# Designing a nanobody against a Ruminococcus DUF7832 domain-containing protein

Target sequence: MAVDKADWHWDDTEKLYRKTNNVKGELTEEQQEEIWLLASNHIGLFLRWLIDRGFNELIDESDEESCVQVREGKMSGAEYLMHILDGAFCENDIKPNVRDFAVNYYDKQYFNDYGKTCPAKDLCVPCYSFISGDDDYNALRPLIDEAYEEYCREK

Starting nanobody (both chains are numbered sequentially): QVQLQESGGGLVQAGGSLRLSCAASGSNISDYAMGWYRQAPGKEREFVAGILGRGMKFYADSVKGRFTISRDNDTVYLQMNSLKPEDTAVYYCAAVHFLEMTSLEDFDYWGQGTQVTVSS

Here is the predicted structure of the unmutated complex.
């Protein structure tokens, strides 16, 4: 079962991208790639947290090299989503013992925490308007860690 | 033009549950972020929950864990569990075009409100 997918966000992201960049007509391949990454940025930061904690599930052991690149900040979580997971973040991408926390937190709290770390912290819409770097992730990570630790105390 | 109609309010005892609905109509309603606000007597209107895009969900701290926002096409829902007397208020549905949204507090369209009363 999908938790989230990049293509669920494409239409809104494309509309914002076109407005922001005054783009009309056909999108270039580079513009399409950028829109996909913008659409999946919020998914990618959560995936990076899962990967950093070793809470992600690997279907293929060859994907471990990509996970190392994500942990080192050489590949973004959004790039991992698009290139390794084919744009779909599913419950089975999460280790079973973390899955209950991850699905509930993502649904009920993650977007509040994600929003606090956006460059324009007062705006919800910027969630589709920027690509996060290591500084953004490092601001977000402690919030997710705290939520996970609280879940573990209440379990 | 966007038109919003709330329903599902009523009287409930503390610890109970209610489900609010907001039917939205207008051109391109799928392009609108939607949310719920509430106003208790003598207090300022406050944000409760919002839903942006296809599922980015935001909640006020006072309702986190108890309330769930969801959306099915042109209808937005607020499932309210573990209700407290402090949740007593008129609940308003609100909408804003996502391209014009600047904060969770800058909604352009509002419903007429539905009363929720939680007795102790």
């Amino acid at each position: 079962m999908a938790v989230d997918k990049a293509d669920w966000h494409w239409d809104d992201t494309e509309k914002l991208y076109r407005k922001t960049n005054n783009v009309k007509g056909e999108l270039t391949e580079e513009q399409q790639e950028e829109i996909w990454l913008l659409a999946s940025n919020h998914i990618g930061l959560f995936l990076r947290w899962l990967i950093d904690r070793g809470f992600n599930e690997l279907i293929d052991e060859s994907d471990e090299e990509s996970c190392v690149q994500v942990r080192e900040g050489k590949m973004s979580g959004a790039e991992y989503l698009m290139h390794i997971l084919d744009g779909a973040f599913c419950e089975n991408d999460i280790k079973p013992n973390v899955r209950d926390f991850a699905v509930n937190y993502y649904d009920k709290q993650y977007f509040n925490d994600y929003g606090k770390t956006c460059p324009a912290k007062d705006l919800c819409v910027p969630c589709y308007s920027f690509i996060s770097g290591d500084d953004d992730y490092n601001a977000l990570r402690p919030l997710i860690d705290e939520a996970y630790e609280e879940y573990c105390r209440e379990k | 033009q966007v038109q919003l109609q709330e329903s599902g309010g009523g009287l409930v005892q503390a610890g109970g549950s209610l489900r609010l609905s907001c039917a939205a109509s207008g051109s391109n309603i799928s392009d609108y972020a939607m949310g719920w606000y509430r106003q208790a007597p003598g207090k300022e209107r406050e944000f409760v929950a919002g839903i942006l895009g296809r599922g980015m969900k935001f909640y006020a701290d006072s309702v986190k864990g108890r309330f769930t926002i969801s959306r099915d096409n042109d209808t937005v829902y607020l499932q309210m569990n573990s209700l407290k007397p402090e949740d007593t208020a008129v609940y308003y549905c609100a909408a804003v075009h996502f391209l014009e949204m600047t904060s969770l507090e800058d909604f352009d369209y509002w419903g007429q409100g539905t009363q929720v009363t939680v007795s102790s």

All structures here are predictions, and every verdict on binding is computed from their interfaces rather than measured.

## The middle of CDR2 and the CDR3 loop

Problem: With the starting nanobody as the baseline, what do the CDR2 substitutions L52N and R54T do?

Solution: The variant is predicted to bind much more weakly, and the baseline stands. Leu52 grazes the target's Val125 and Arg54 rests against its Trp8, but with both replaced the nanobody cannot be placed reliably. Shorter polar side chains may cover these nonpolar surfaces poorly, though the new contacts are unknown.

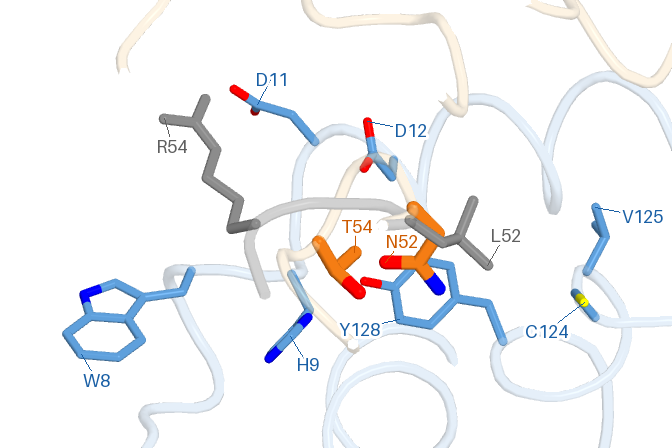
R54T and L52N, laid onto the earlier pose near the target's Trp8 and Val125, with old side chains gray, new ones orange and target residues blue. Throughout, dashed lines are the polar contacts of just the one model drawn; a bond that most other predictions lack is treated as absent in the text.

Problem: What follows from G55V in CDR2, together with E105R and D108A in CDR3?

Solution: Predicted binding is greatly improved, and this variant becomes the baseline. Gly55 only brushes the target's Phe111, whereas Val55 sits against its Asp4, Trp8 and Phe111. Binder positions 105 and 108 make no lasting contact before or after. A branched hydrocarbon filling space beside aromatic rings is the likeliest explanation, although the three substitutions arrive together.

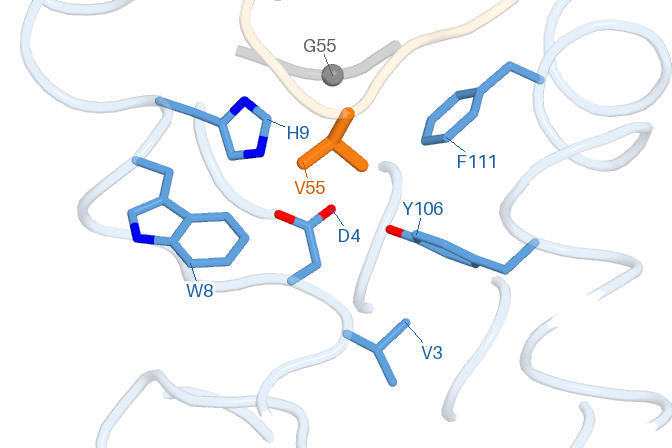
G55V beside the target's Asp4, Trp8 and Phe111.

Problem: How does the nanobody respond to two charge reversals, R54D in CDR2 and E100R in CDR3?

Solution: Predicted binding is sharply reduced, so neither is kept. Asp54 gives up arginine's light touch on the target's Trp8. Glu100 forms a salt bridge with the target's Lys19, but Arg100 has no stable partner, and binder Leu99 also loses its backbone hydrogen bond to that lysine. A positive charge facing Lys19 plausibly loosens this part of CDR3.

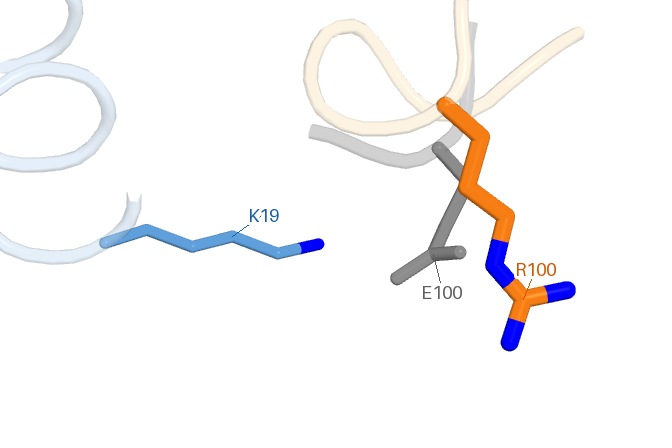
E100R next to the target's Lys19.

Problem: What if V55I in CDR2 is combined with F98W and M101V in CDR3?

Solution: Predicted binding is essentially unchanged, and the baseline stays. Ile55 keeps the target's Trp8 and Phe111 while trading Asp4 for His9. Trp98 keeps the target's Asp12 and exchanges Lys15 for Leu16 and Tyr128. Val101 holds the target's Val125 but not Cys124, and binder Leu99 stops leaning on Lys19. Each replacement remains hydrophobic, and gains and losses may cancel.

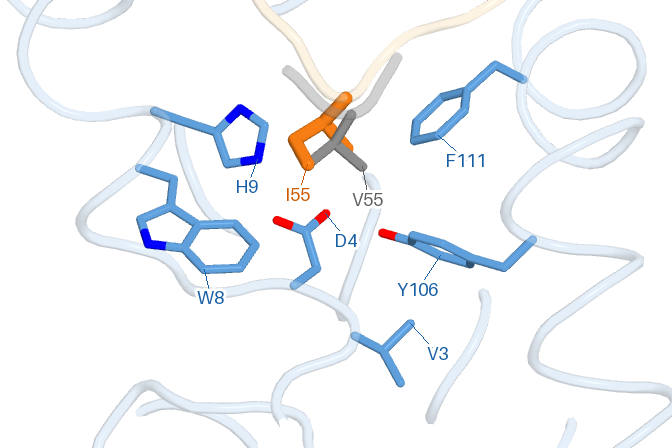
V55I among the target's Asp4, Trp8, His9 and Phe111.

## The far end of CDR2

Problem: What is the effect of K57R and Y59N, both in CDR2?

Solution: This variant is predicted to bind far more weakly and is set aside. Arg57 preserves lysine's salt bridge to the target's Asp107. Asn59 preserves the backbone hydrogen bond to the target's Asn112, but loses the ring that lay against Lys108. That lost packing may be the cost, and new contacts from binder Asp61 to the target's Lys116 and binder Ser103 to its Cys124 do not compensate.

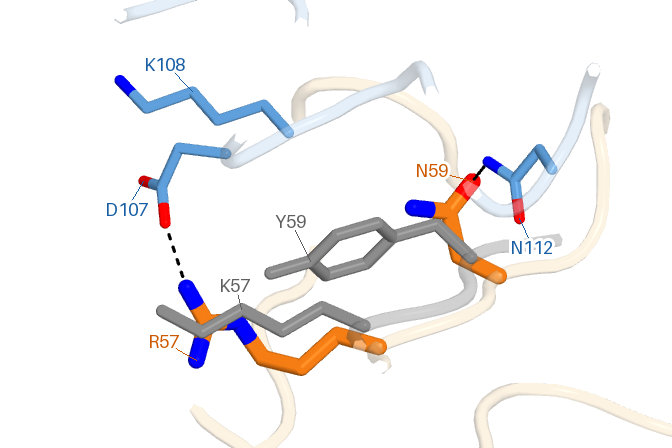
K57R and Y59N facing the target's Asp107, Lys108 and Asn112.

Problem: What happens with Y59F in CDR2 and R105E, which restores the original CDR3 residue?

Solution: The variant is predicted to bind more tightly and takes over as the baseline, carrying G55V, Y59F and D108A. Like tyrosine, Phe59 lies against the target's Lys108 and hydrogen-bonds through its backbone to Asn112. Binder position 105 still has no regular partner. The contacts do not explain the gain, which could come from removing the hydroxyl, reversing the charge, or both.

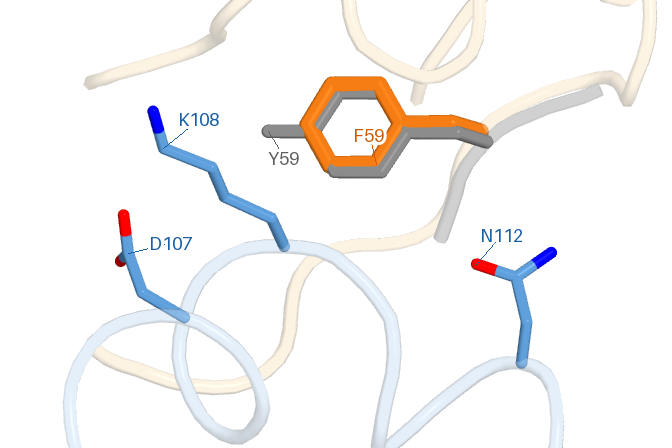
Y59F near the target's Lys108 and Asn112.

## CDR1 and CDR3

Problem: How do D31S in CDR1 and L99F and T102S in CDR3 affect the nanobody?

Solution: Predicted binding is reduced, and the baseline holds. Ser31 replaces an awkward like-charge approach to the target's Asp12 with a hydrogen bond, but forfeits the salt bridge to Lys15. Phe99 adds the target's Lys15 to its neighbours Leu16 and Lys19, yet loses the backbone hydrogen bond to Lys19. Binder Phe98 shifts from Lys15 to Leu16, and position 102 stays marginal. The lost bonds to the two lysines may outweigh the gains.

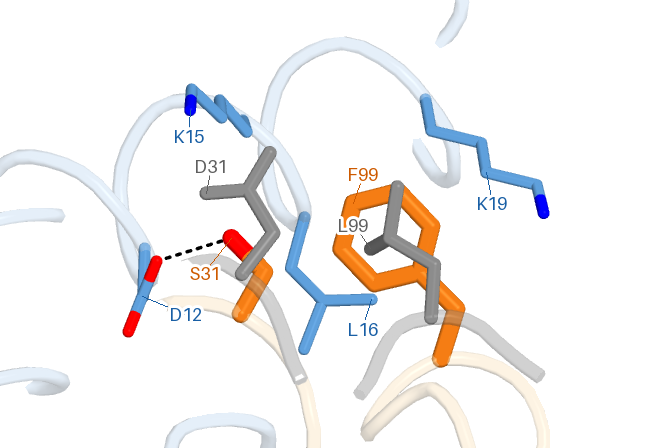
L99F and D31S beside the target's Asp12, Lys15, Leu16 and Lys19.

Problem: What about R54D in CDR2, this time with F98I and E105D in CDR3?

Solution: Predicted binding stays about level, and the baseline is retained. Asp54 leaves the target's Trp8, Ile98 keeps its Asp12 but not Lys15, and Asp105 remains unengaged. Binder Leu52 gains contact with the target's Tyr128. Since Asp54 is tolerated here, E100R looks the likelier cause of the earlier drop, although the backgrounds differ.

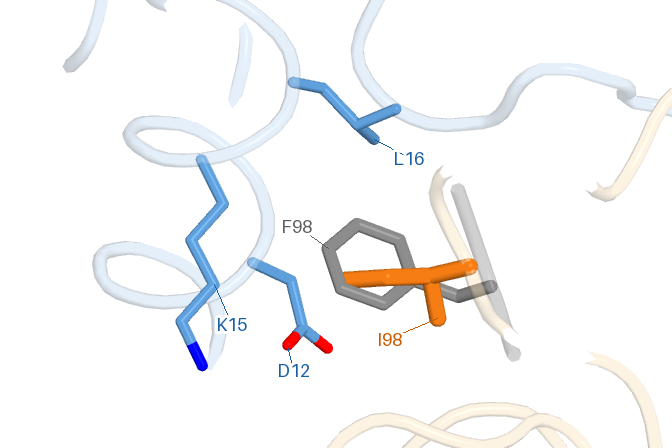
F98I near the target's Asp12, Lys15 and Leu16.

Problem: What do E100P and T102H do to CDR3?

Solution: Predicted binding is greatly reduced, and both are discarded. Pro100 only skims the target's Lys19, where glutamate made a salt bridge, and His102 loses threonine's faint contact with Lys121. Binder Phe98 and Met101 also let go of the target's Lys15 and Val125, respectively. Proline removes a charge and constrains the backbone, so it may disturb the whole loop.

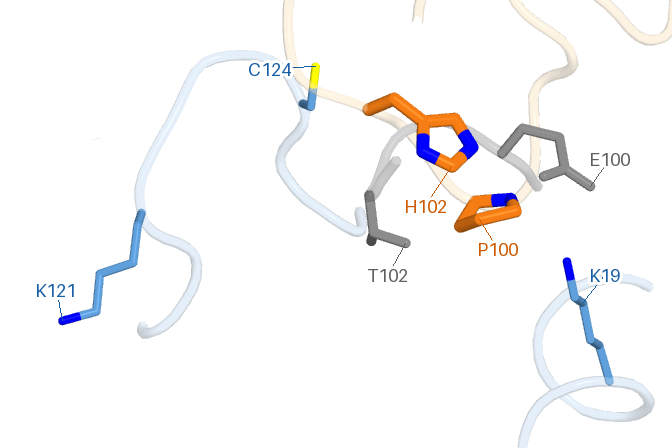
E100P and T102H with the target's Lys19, Lys121 and Cys124.

## CDR2 and the neighbouring loops

Problem: What happens when V55G and F59Y return two CDR2 positions to their starting residues?

Solution: The variant is predicted to bind much more weakly, so Val55 and Phe59 stay. Gly55 loses the target's Asp4 and Trp8 and merely brushes Phe111. Tyr59 makes the same contacts as phenylalanine, while binder Phe58 picks up the target's Asn112. Only D108A now separates this variant from the start, so that substitution alone cannot account for the baseline's advantage.

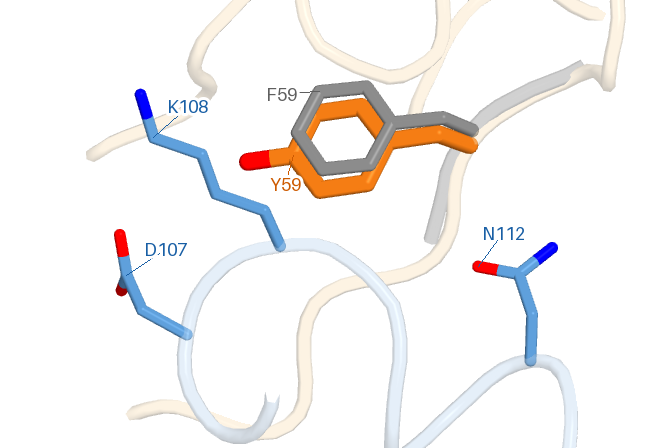
F59Y alongside the target's Asp107, Lys108 and Asn112.

Problem: How does CDR2 take L52F, F58W and F59E together?

Solution: Predicted binding is strongly reduced, and none is adopted. Phe52 meets the target's Asp12 and Tyr128 instead of Pro126. Trp58 leaves the target's Phe111 for Asn112, Leu123 and Val125, and hydrogen-bonds to the backbone of Asp122. Glu59 keeps the backbone bond to the target's Asn112 but loses Lys108, forming no salt bridge despite the opposite charges. The new contacts apparently cannot replace the old aromatic packing.

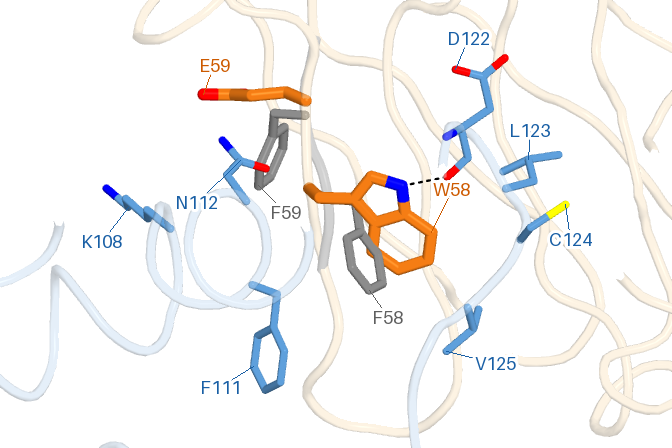
F58W and F59E near the target's Lys108, Phe111, Asn112 and Asp122 to Val125.

Problem: What results from K57I in CDR2 and F98Q in CDR3?

Solution: Predicted binding is heavily reduced, leaving the baseline in place. No trustworthy pose emerges. Isoleucine cannot reproduce Lys57's salt bridge to the target's Asp107, and glutamine replaces the ring that rested on its Asp12 and Lys15. Either could matter, since the variants that tolerate change at binder position 98 keep it hydrophobic.

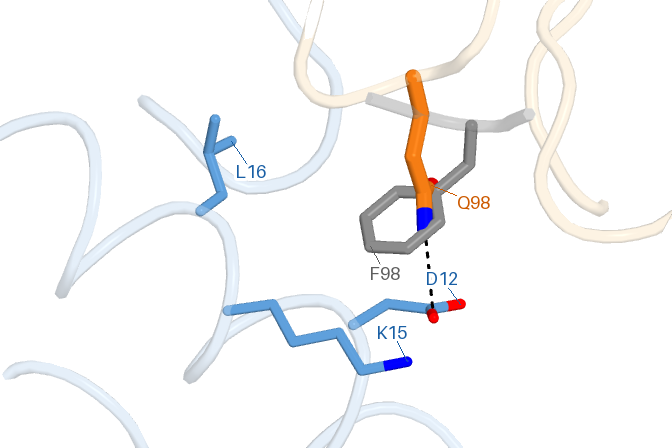
F98Q with the target's Asp12, Lys15 and Leu16.

Problem: What does L52Y in CDR2 do alongside E100K in CDR3?

Solution: The variant is predicted to bind more weakly and is dropped. Tyr52 leaves the target's Pro126 to touch and hydrogen-bond to Asp12, and binder Phe58 gains the target's Asn112. Lys100 loses the salt bridge to the target's Lys19. Like arginine and proline, it cannot supply a negative charge, which suggests a shared cause.

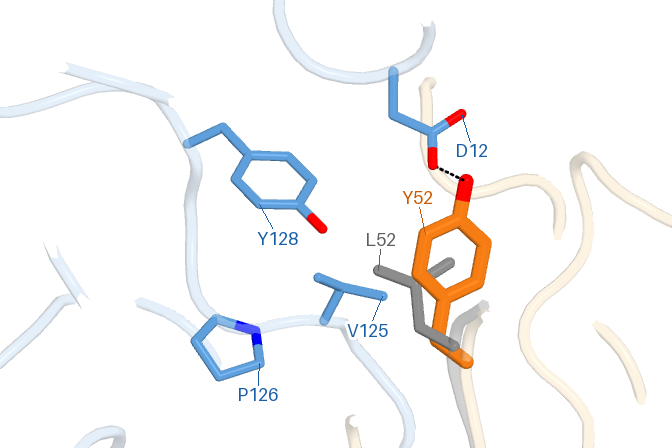
L52Y among the target's Asp12, Pro126 and Tyr128.

Problem: How does F59E in CDR2 fare with M101W in CDR3?

Solution: Predicted binding is markedly reduced, and the baseline remains. Trp101 touches the target's Val125, as methionine does. Glu59 again keeps the backbone bond to the target's Asn112 while losing Lys108. A ring probably suits the hydrocarbon stem of that lysine better than a charged group, though tryptophan's bulk may also contribute.

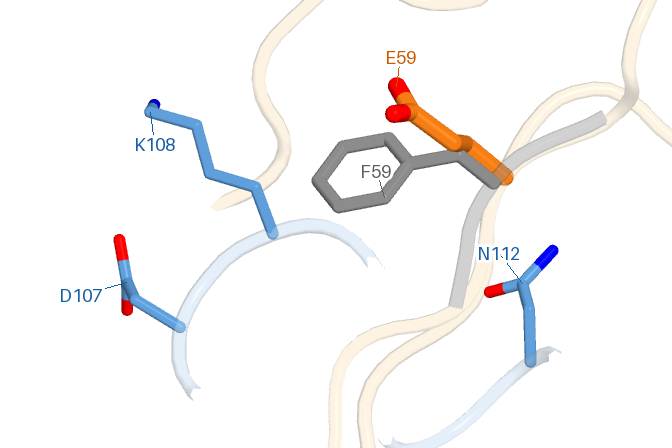
F59E facing the target's Lys108 and Asn112.

Problem: What comes of D31L in CDR1 and F58Y in CDR2?

Solution: This variant is predicted to bind far more weakly, so neither carries forward. Leu31 removes the like-charge pairing with the target's Asp12 but turns the Lys15 salt bridge into simple packing, and binder Phe98 loses Lys15 too. Tyr58 still rests on the target's Phe111. As with Ser31, the missing salt bridge is a plausible cause, but the added hydroxyl cannot be ruled out.

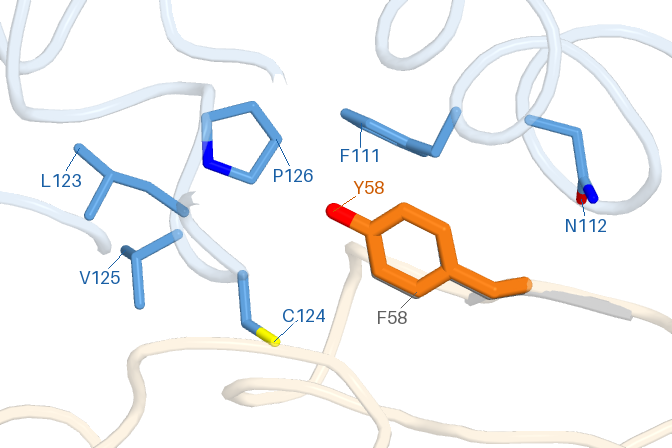
F58Y near the target's Phe111, Asn112 and Val125.

## CDR3 and the far end of CDR2

Problem: What is the effect of K57S in CDR2 with L99G and E105P in CDR3?

Solution: Predicted binding is severely reduced, and the baseline is kept. The nanobody has no dependable pose. Serine lacks the charge that paired with the target's Asp107, glycine lacks the side chain that covered its Leu16 and Lys19, and proline may reshape CDR3 from a position with no stable contact. Their shares cannot be separated.

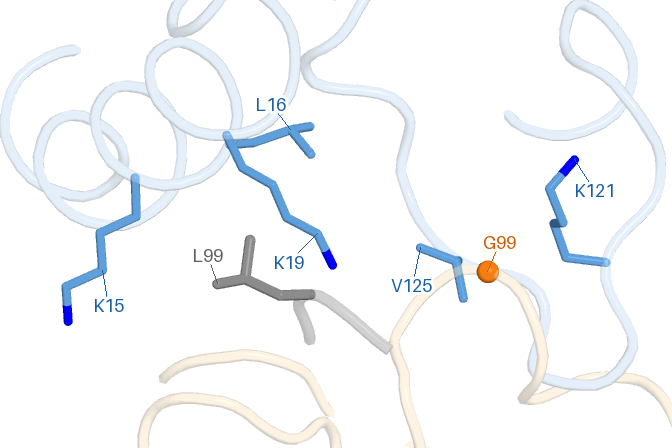
L99G, laid onto the earlier pose, near the target's Lys15, Leu16 and Lys19.

Problem: What if F59Y in CDR2 and F98Y in CDR3 each add a hydroxyl to a ring?

Solution: Predicted binding is reduced, and both phenylalanines stay. Tyr59 keeps the target's Lys108 and Asn112, Tyr98 keeps its Asp12 and Lys15, and binder Leu52 gains its Cys127. These contacts leave the decline unexplained, though it fits the earlier hints that binder position 59 prefers phenylalanine.

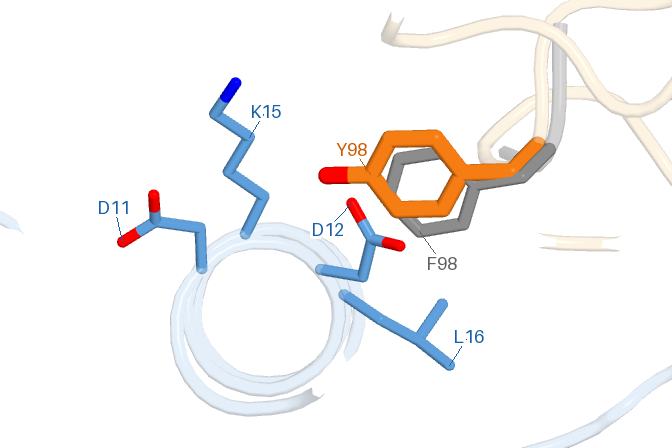
F98Y beside the target's Asp12, Lys15 and Leu16.

## The whole interface

The best design overall carries G55V, Y59F and D108A. It has a confidently modelled interface and is predicted to bind much more tightly than the starting nanobody.

Final sequence: QVQLQESGGGLVQAGGSLRLSCAASGSNISDYAMGWYRQAPGKEREFVAGILGRVMKFFADSVKGRFTISRDNDTVYLQMNSLKPEDTAVYYCAAVHFLEMTSLEDFAYWGQGTQVTVSS

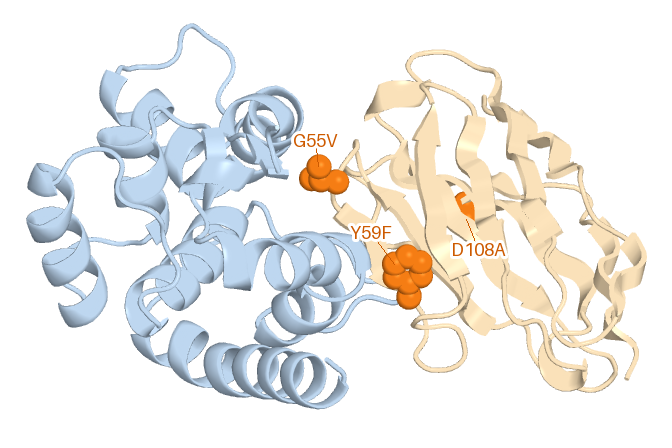
The final complex, with the target pale blue, the binder pale orange and the side chains that differ from the start as orange spheres.

In CDR2, the predictions favor a branched hydrophobic residue at 55 against the target's Trp8, a positive charge at 57 for its Asp107, and phenylalanines at 58 and 59 against its Phe111 and Lys108. Binder Leu52 rests on the target's Pro126, and Met56, never varied, sits among its His9, His42, Phe111 and Tyr128.

In CDR1 and CDR3, they favor acidic residues at 31 and 100 for the target's Lys15 and Lys19, leucine at 99 over its Leu16, and hydrophobic side chains at 98 and 101. Binder positions 54 and 105 seem more forgiving.

The predictions weigh against glycine at binder position 55, losing the ring at 59, bulky aromatics at 52, and giving up any of the three salt bridges. Because every variant combines substitutions, these preferences remain inferences about individual positions.